User: The target is thiamine diphosphokinase from Bacteroides heparinolyticus: METNDGGGGQMTVKNIHNKAEAVVLANGEYPAHPLPSEVLAKAPYVVCCDGAADEYIRRGNIPDAIIGDGDSLSKENMLRYGHLLHRINDQETNDQTKAVNFLLAQGKQRIAILGATGKREDHTLG

The starting nanobody, numbered sequentially along its chain, is: QVQLQESGGGLVQAGGSLRLSCAASGSTSGVINYDWDRQAPGKQRELVATINSDGSTNYADSVKGRFTISRDNAKNTVYLQMNSLKPEDTAVYYCNAGKRISIHVFRHYWGQGTQVTVSS

Predicted complex (target, then binder):
């Protein structure tokens, strides 16, 4: 698993030569720069961490899965797309880690993590 | 392109029933879900019920136990059975289809709506 946050997502040096098999879209700042946006648009499989699904859907997309407890999803999206939600009962890991583990369990290896900026605990100190 | 035609609306007394139909035509491959939404005068549109491609359904709290969404794949038609109607159910009811356009691009297609009026 690669868990990097560099202002909209990144892949490890090892994965630059291989296309990402899946993207985890974290519930931080939505990717705005050309490279992370292209990685998201071309990914064959997209998993959203909870409330990130709301923004992804609002932009005209649909995730393949949503990871979280559903508390951050809008009521309308929970009704329309709640069948995509996978709840993982583990209070010791965040949704990003849960999403990566979900993808690893499906045999995905090249995973890009996008949208993690602005959600970490250091964000709460500002 | 998905075209949707709603029918079955009308005037009904409180406690009564209506069955709405939504006939889908055009390029329906890639449709993931069908929804019924409604909009009352002066209010925002709200989701009423959804049926997914796997047959699972979800309902707004205000209609649970009274409304049932279903589909007939052979007729390419989605239904909303509305029982125990209340004056607050008065609205224009819209059918919409959620269709995957490309790997990540998703679009909702909307019908023109059918009026349901519930008198006290």
């Amino acid at each position: 698993m690669e868990t990097n946050d560099g202002g909209g997502g990144q892949m490890t040096v090892k994965n630059i030569h291989n296309k990402a098999e899946a993207v985890v879209l974290a519930n931080g700042e939505y990717p705005a720069h050309p490279l992370p946006s292209e990685v998201l648009a071309k990914a064959p499989y997209v998993v959203c961490c909870d409330g990130a699904a709301d923004e992804y859907i609002r932009r005209g997309n649909i995730p393949d899965a949503i990871i979280g407890d559903g508390d951050s999803l809008s009521k309308e999206n929970m009704l329309r797309y709640g069948h995509l939600l996978h709840r993982i009962n583990d209070q010791e890991t965040n949704d990003q880690t849960k999403a990566v583990n979900f993808l690893l369990a499906q045999g995905k290896q090249r995973i890009a993590i996008l949208g993690a900026t602005g959600k970490r605990e250091d964000h709460t100190l500002g | 392109q998905v075209q949707l035609q709603e029918s079955g609306g009308g005037l009904v007394q409180a406690g009564g029933s209506l069955r709405l139909s939504c006939a889908a035509s055009g390029s329906t491959s890639g449709v993931i879900n069908y929804d019924w939404d409604r909009q009352a005068p002066g209010k925002q549109r709200e989701l009423v019920a959804t049926i997914n491609s796997d047959g699972s359904t979800n309902y707004a709290d205000s209609v649970k136990g009274r409304f049932t969404i279903s589909r007939d794949n052979a007729k390419n038609t989605v239904y909303l059975q509305m029982n125990s109607l209340k004056p607050e159910d008065t609205a224009v009811y819209y059918c919409n289809a959620g269709k995957r356009i490309s790997i990540h691009v998703f679009r909702h297609y909307w019908g023109q709506g059918t009026q349901v009026t519930v008198s006290s």

Reply: All structures and binding outcomes here are computed predictions rather than measurements.

User: Does Val105Asn+His108Val in the binder reduce binding to the target?

Reply: Yes, predicted binding drops. His108 hydrogen-bonds to target Tyr81, which valine's side chain cannot do, while Val105 only grazes target Gly60. The mutant has no reliable bound structure, so the cause is uncertain.

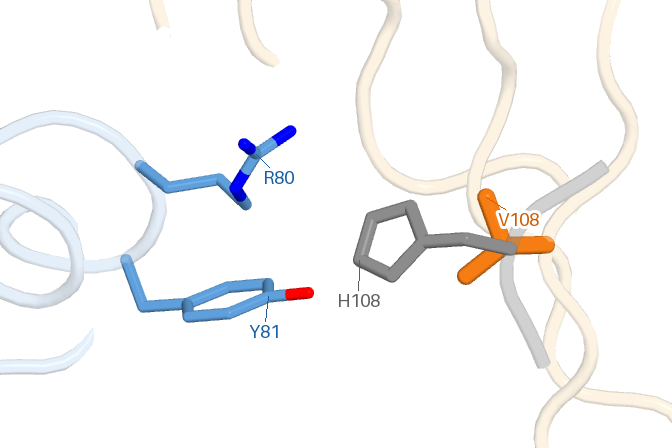
His108Val beside target Arg80 and Tyr81, with the old side chain gray, the new one orange and target residues blue. Here and below, any dashes link polar atoms that lie close in one sampled model; the text follows the consensus of the predictions, so the two can differ.

User: What's the binding verdict on Asp35Arg+Val105Pro?

Reply: Unfavorable: much weaker predicted binding, with no dependable placement on the target. Asp35 forms a salt bridge with target Arg80, which arginine might repel. Proline could also distort CDR3, so neither mutation takes the blame alone.

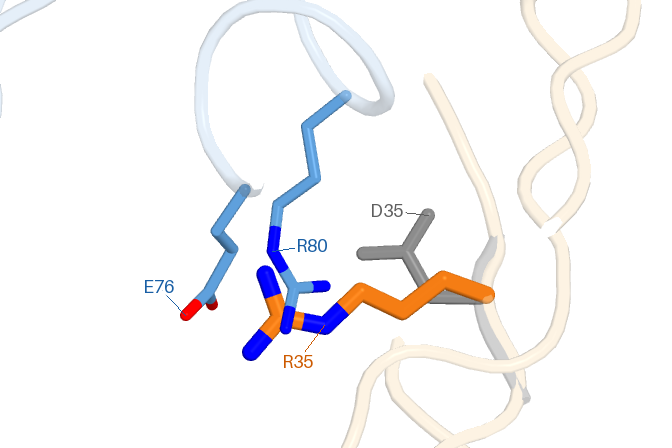
Asp35Arg, overlaid on the earlier design's pose, with target Glu76 and Arg80.

User: If Gly98Ile+Val105Leu were built, would it beat the starting design?

Reply: Most likely, yes, by a wide predicted margin, making it the best design so far. Ile98 rests against target Arg80, where glycine had no stable contact, and Leu105 sits more closely against target Gly60. Binder His104 also gains contacts with target Tyr45 and Asp64, though some packing elsewhere is lost. The added nonpolar surface plausibly helps.

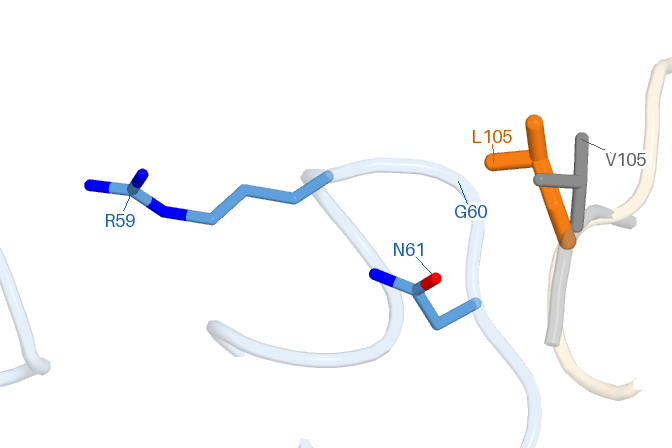
Val105Leu with target Arg59, Gly60 and Asn61.

User: Does adding Phe106Val reduce binding?

Reply: No, predicted binding increases, and the mutation is kept. Both residues make a backbone hydrogen bond with target Gly60 and touch target Ile62, but valine also nestles against Gly60. A compact, branched side chain may fit this target loop better.

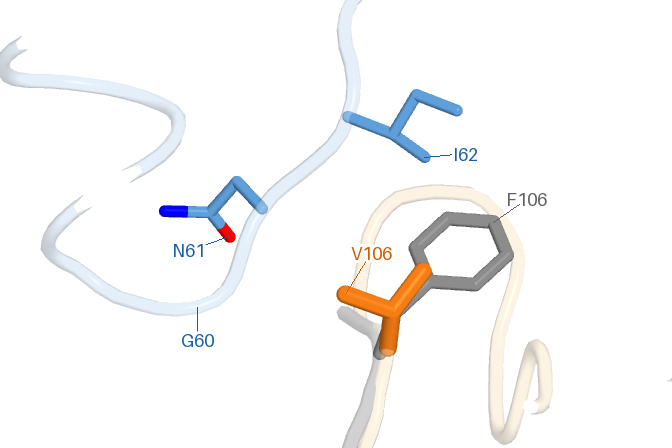
Phe106Val with target Gly60, Asn61 and Ile62.

User: What's the verdict on Asp35Thr+Val106Ser?

Reply: Unfavorable: far weaker modelled binding. Thr35 replaces the salt bridge to target Arg80 with a hydrogen bond and packing. Ser106 keeps the backbone bond but no longer packs against target Gly60, and puts a polar group beside target Ile62. Either change could be costly.

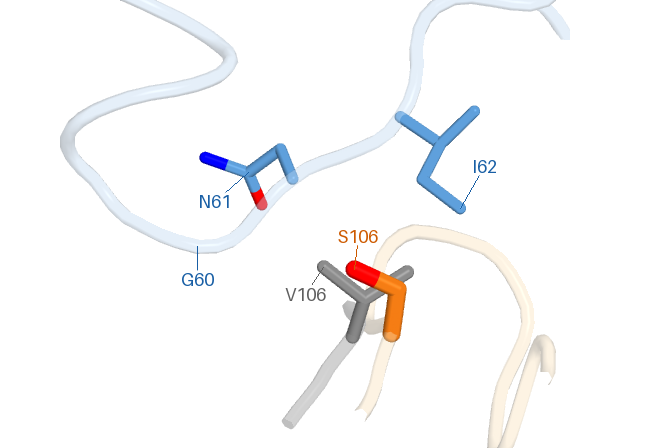
Val106Ser with target Gly60, Asn61 and Ile62.

User: Would an Asn52Ser mutant beat the best design so far?

Reply: Probably not; they are predicted to be even, so Asn52 stays. This CDR2 residue only brushes target His83, and serine makes no lasting contact, so there seems little to lose.

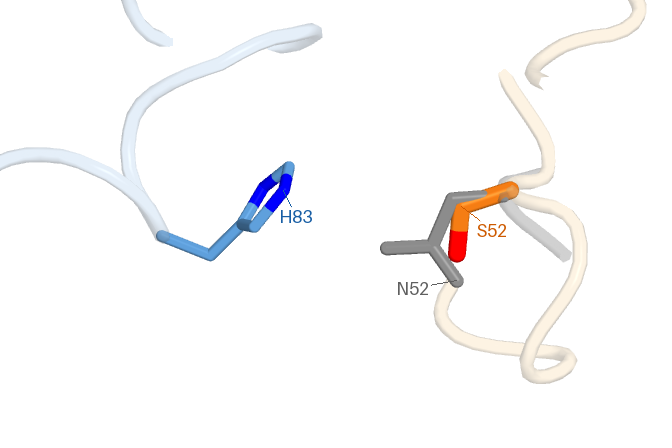
Asn52Ser with target His83.

User: Does Asp35Gly reduce binding?

Reply: Yes, predicted binding falls sharply. Glycine loses the salt bridge to target Arg80, and although binder Asp37 and Asn96 now engage that arginine, they apparently do not compensate. Binder Leu47 also loses its backbone hydrogen bond to target Glu76. Removing the side chain altogether may leave a gap or loosen the binder locally.

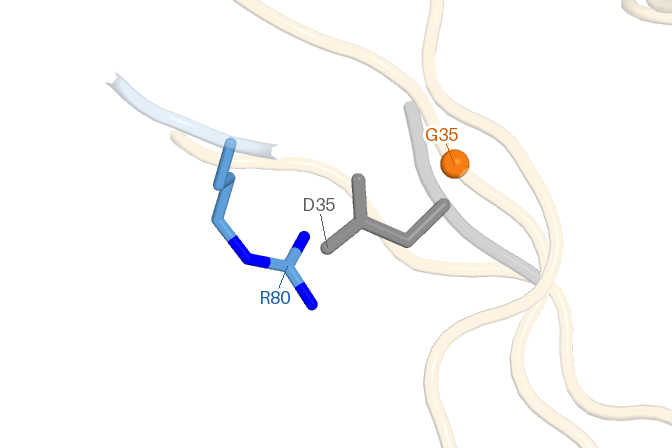
Asp35Gly with target Arg80.

User: What's the binding verdict on Asn52Leu?

Reply: Indifferent: no real predicted change, and it is not kept. Leucine makes fuller contact with target His83, but binder Thr50 loses its packing against target Arg80, perhaps offsetting the gain.

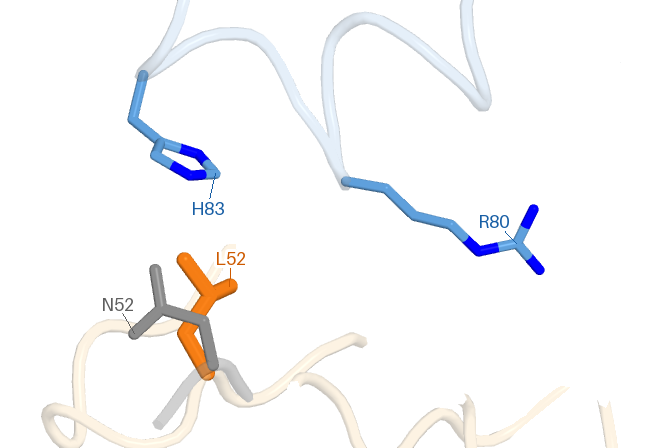
Asn52Leu with target Arg80 and His83.

User: Assuming Asp35Tyr+Thr50Ser were built, would it beat the best design so far?

Reply: Probably not; it is predicted to fall far short. Tyr35 lies against target Arg80 without a salt bridge, and binder Ile98 loses its contact there, possibly crowded out by the ring. Ser50 trades packing against target Leu79 and Arg80 for a hydrogen bond to Leu79's backbone. The two effects cannot be separated.

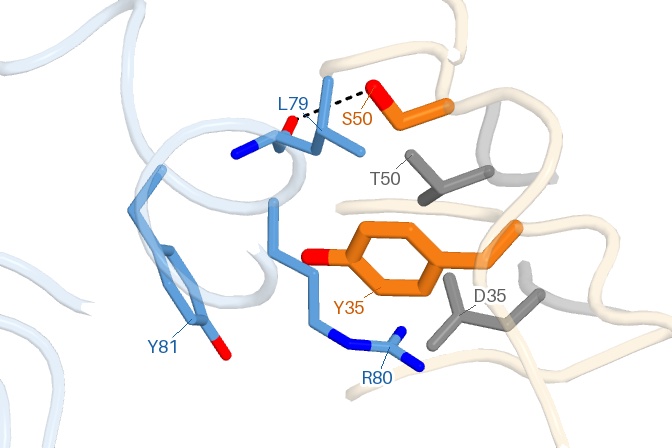
Asp35Tyr+Thr50Ser with target Leu79, Arg80 and Tyr81.

User: Does Asn58Ile+Ile103Phe reduce binding?

Reply: Yes, computed binding is much weaker. Ile58 still touches target Leu79 but cannot make asparagine's hydrogen bond to its backbone. Position 103 shifts from target Pro44 to Lys42. Either lost contact might matter.

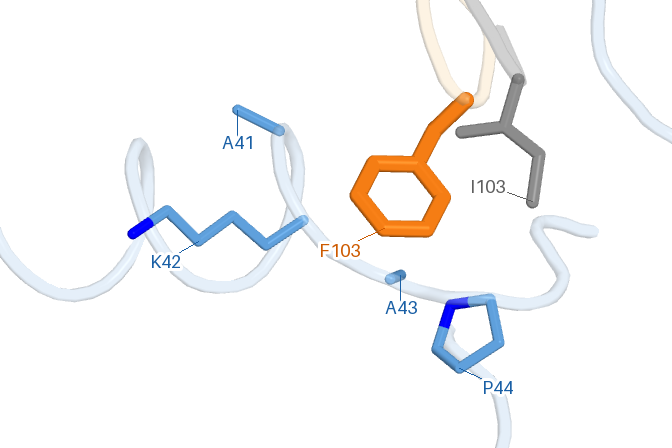
Ile103Phe with target Ala41, Lys42, Ala43 and Pro44.

User: What's the verdict on Tyr59His?

Reply: Indifferent: predicted binding holds, and Tyr59 stays. Both side chains merely skim target Leu79, suggesting a peripheral position.

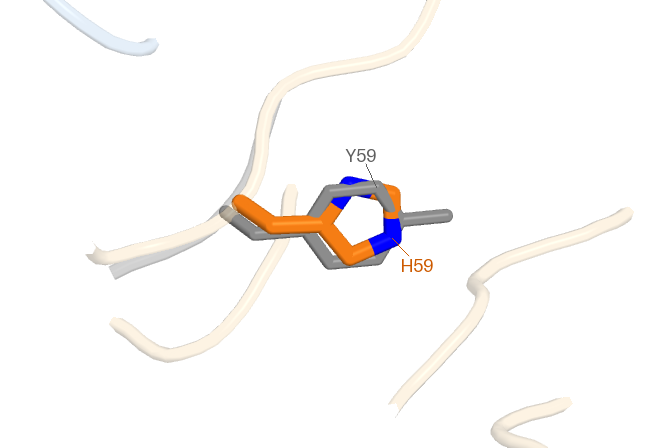
Tyr59His, with no target residue near enough to draw.

User: Would Asn33Tyr+His104Asn bind better than the best design so far?

Reply: Probably not; it is expected to bind far more weakly. Asn33 scarcely reaches target Arg80 and Tyr81. His104, however, lies against target Pro44, Tyr45 and Val46 and hydrogen-bonds to Asp64 and the backbones of Ala43 and Ile62. Disrupting that network is a plausible cause, but the mutant cannot be placed reliably, and Tyr33 may contribute.

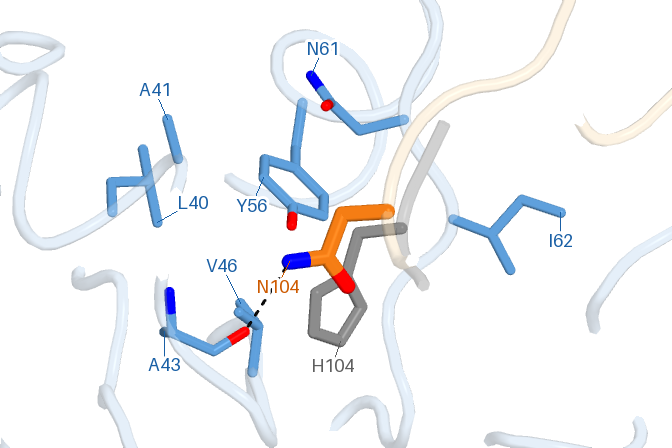
His104Asn with target residues including Ala43, Val46, Tyr56 and Ile62.

User: Does Asn52Arg+Leu105Val reduce binding?

Reply: No, predicted binding increases, and this becomes the best design so far. Arg52 leans on target His83, which asparagine hardly reached, while position 105 stays in glancing contact with target Gly60 and Asn61. Leu52 also reached His83 without benefit, so the contacts do not fully explain the gain.

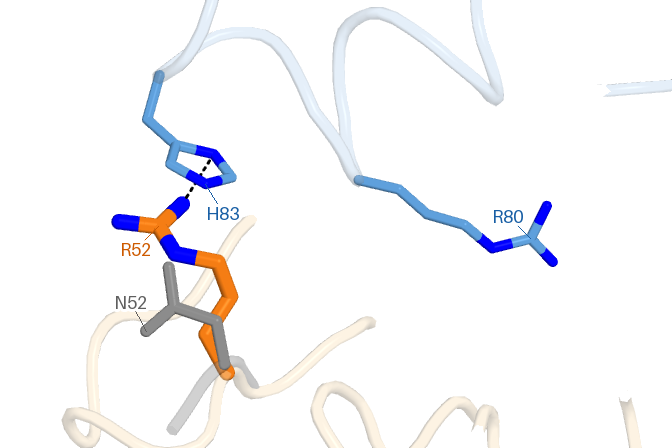
Asn52Arg with target Arg80 and His83.

User: What's the binding verdict on Thr50Tyr+Val106Leu?

Reply: Unfavorable: much weaker predicted binding. Tyr50 presses against target Leu79 and Arg80 and hydrogen-bonds to Leu79's backbone, while binder Asn58 loses its own bond there. Leu106 keeps valine's contacts and adds target Tyr81. The larger side chains may gain contact at the expense of fit.

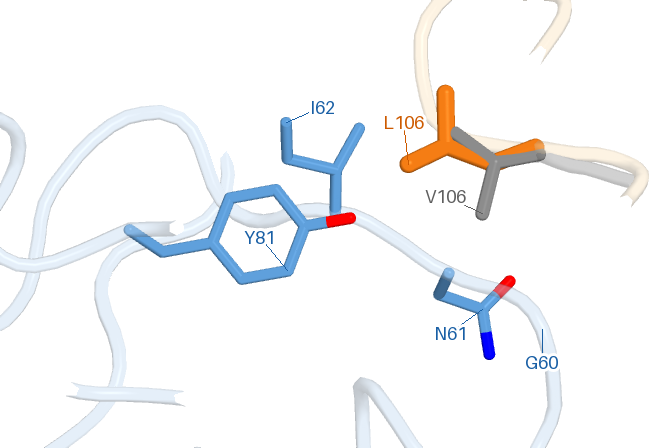
Val106Leu with target Gly60, Asn61, Ile62 and Tyr81.

User: If Asp35Gln were built, would it beat the best design so far?

Reply: Probably not; the predictions are about level, so Asp35 stays. Glutamine gives up the salt bridge and only grazes target Arg80. Binder Leu47 and Ile98 also lose packing there, while Thr50 gains it. The contacts do not explain this tolerance, but a negative charge at 35 appears dispensable in this design.

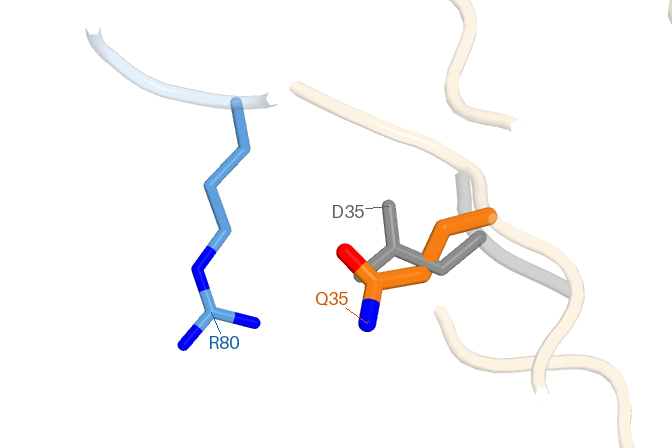
Asp35Gln with target Arg80.

User: Does Ile32Asn+Ile98Gly reduce binding?

Reply: Yes, modelled binding weakens. Position 32 is only marginally in contact before and after, whereas Gly98 loses the packing against target Arg80. New Arg80 contacts from binder Arg52 and His108 apparently fall short. This supports a role for Ile98 without isolating it.

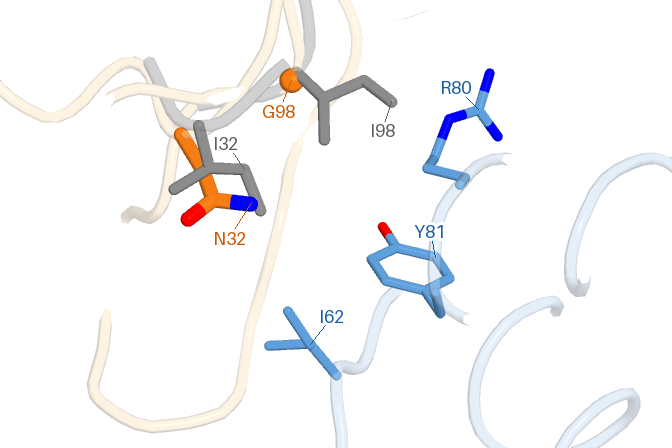
Ile32Asn+Ile98Gly with target Ile62, Arg80 and Tyr81.

User: What's the verdict on Val106Asn?

Reply: Unfavorable: far weaker predicted binding. Asparagine retains valine's contacts and adds hydrogen bonds to the backbones of target Gly60 and Asn61. These may not repay the cost of stripping water from an amide beside the target's nonpolar Ile62.

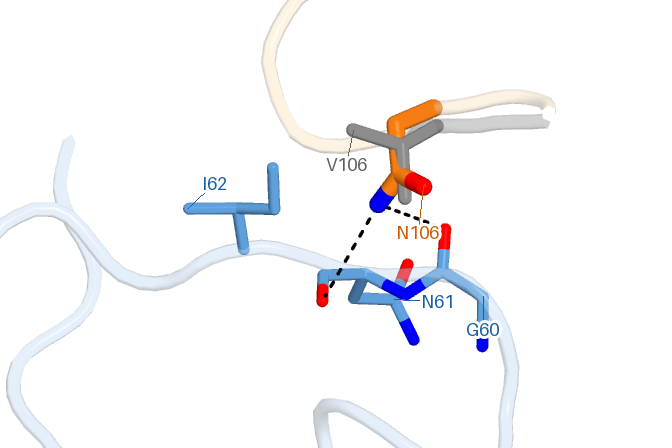
Val106Asn with target Gly60, Asn61 and Ile62.

User: Which design is best overall?

Reply: The one carrying Asn52Arg+Gly98Ile+Phe106Val, with position 105 back to valine. It has a confidently modelled interface and is predicted to bind far better than the start: QVQLQESGGGLVQAGGSLRLSCAASGSTSGVINYDWDRQAPGKQRELVATIRSDGSTNYADSVKGRFTISRDNAKNTVYLQMNSLKPEDTAVYYCNAIKRISIHVVRHYWGQGTQVTVSS

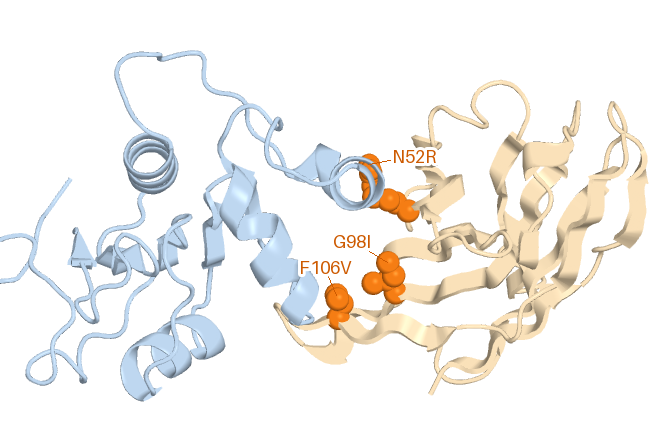
The final complex, with the target pale blue, the binder pale orange and side chains that differ from the start as orange spheres.

User: What does this target want from a binder?

Reply: The predictions favor a grip on two patches. At the target's helical patch, from Glu76 to His83, they favor nonpolar binder Leu47 and Ile98 against Arg80, and Asn58 hydrogen-bonding to Leu79's backbone. Binder position 35 suits aspartate or glutamine. Position 52 is tolerant, with arginine in the best design.

Along the target's loops and strands, around Pro44 and Ile62, they favor nonpolar binder Ile103, His104 for both packing and hydrogen bonds, and a compact, nonpolar Val106.

They argue most directly against glycine at 35 and asparagine or phenylalanine at 106. Paired mutations also caution against arginine or tyrosine at 35, aromatic bulk at 50 or 103, and replacing Asn58 or His104. Extra contacts alone do not ensure stronger predicted binding.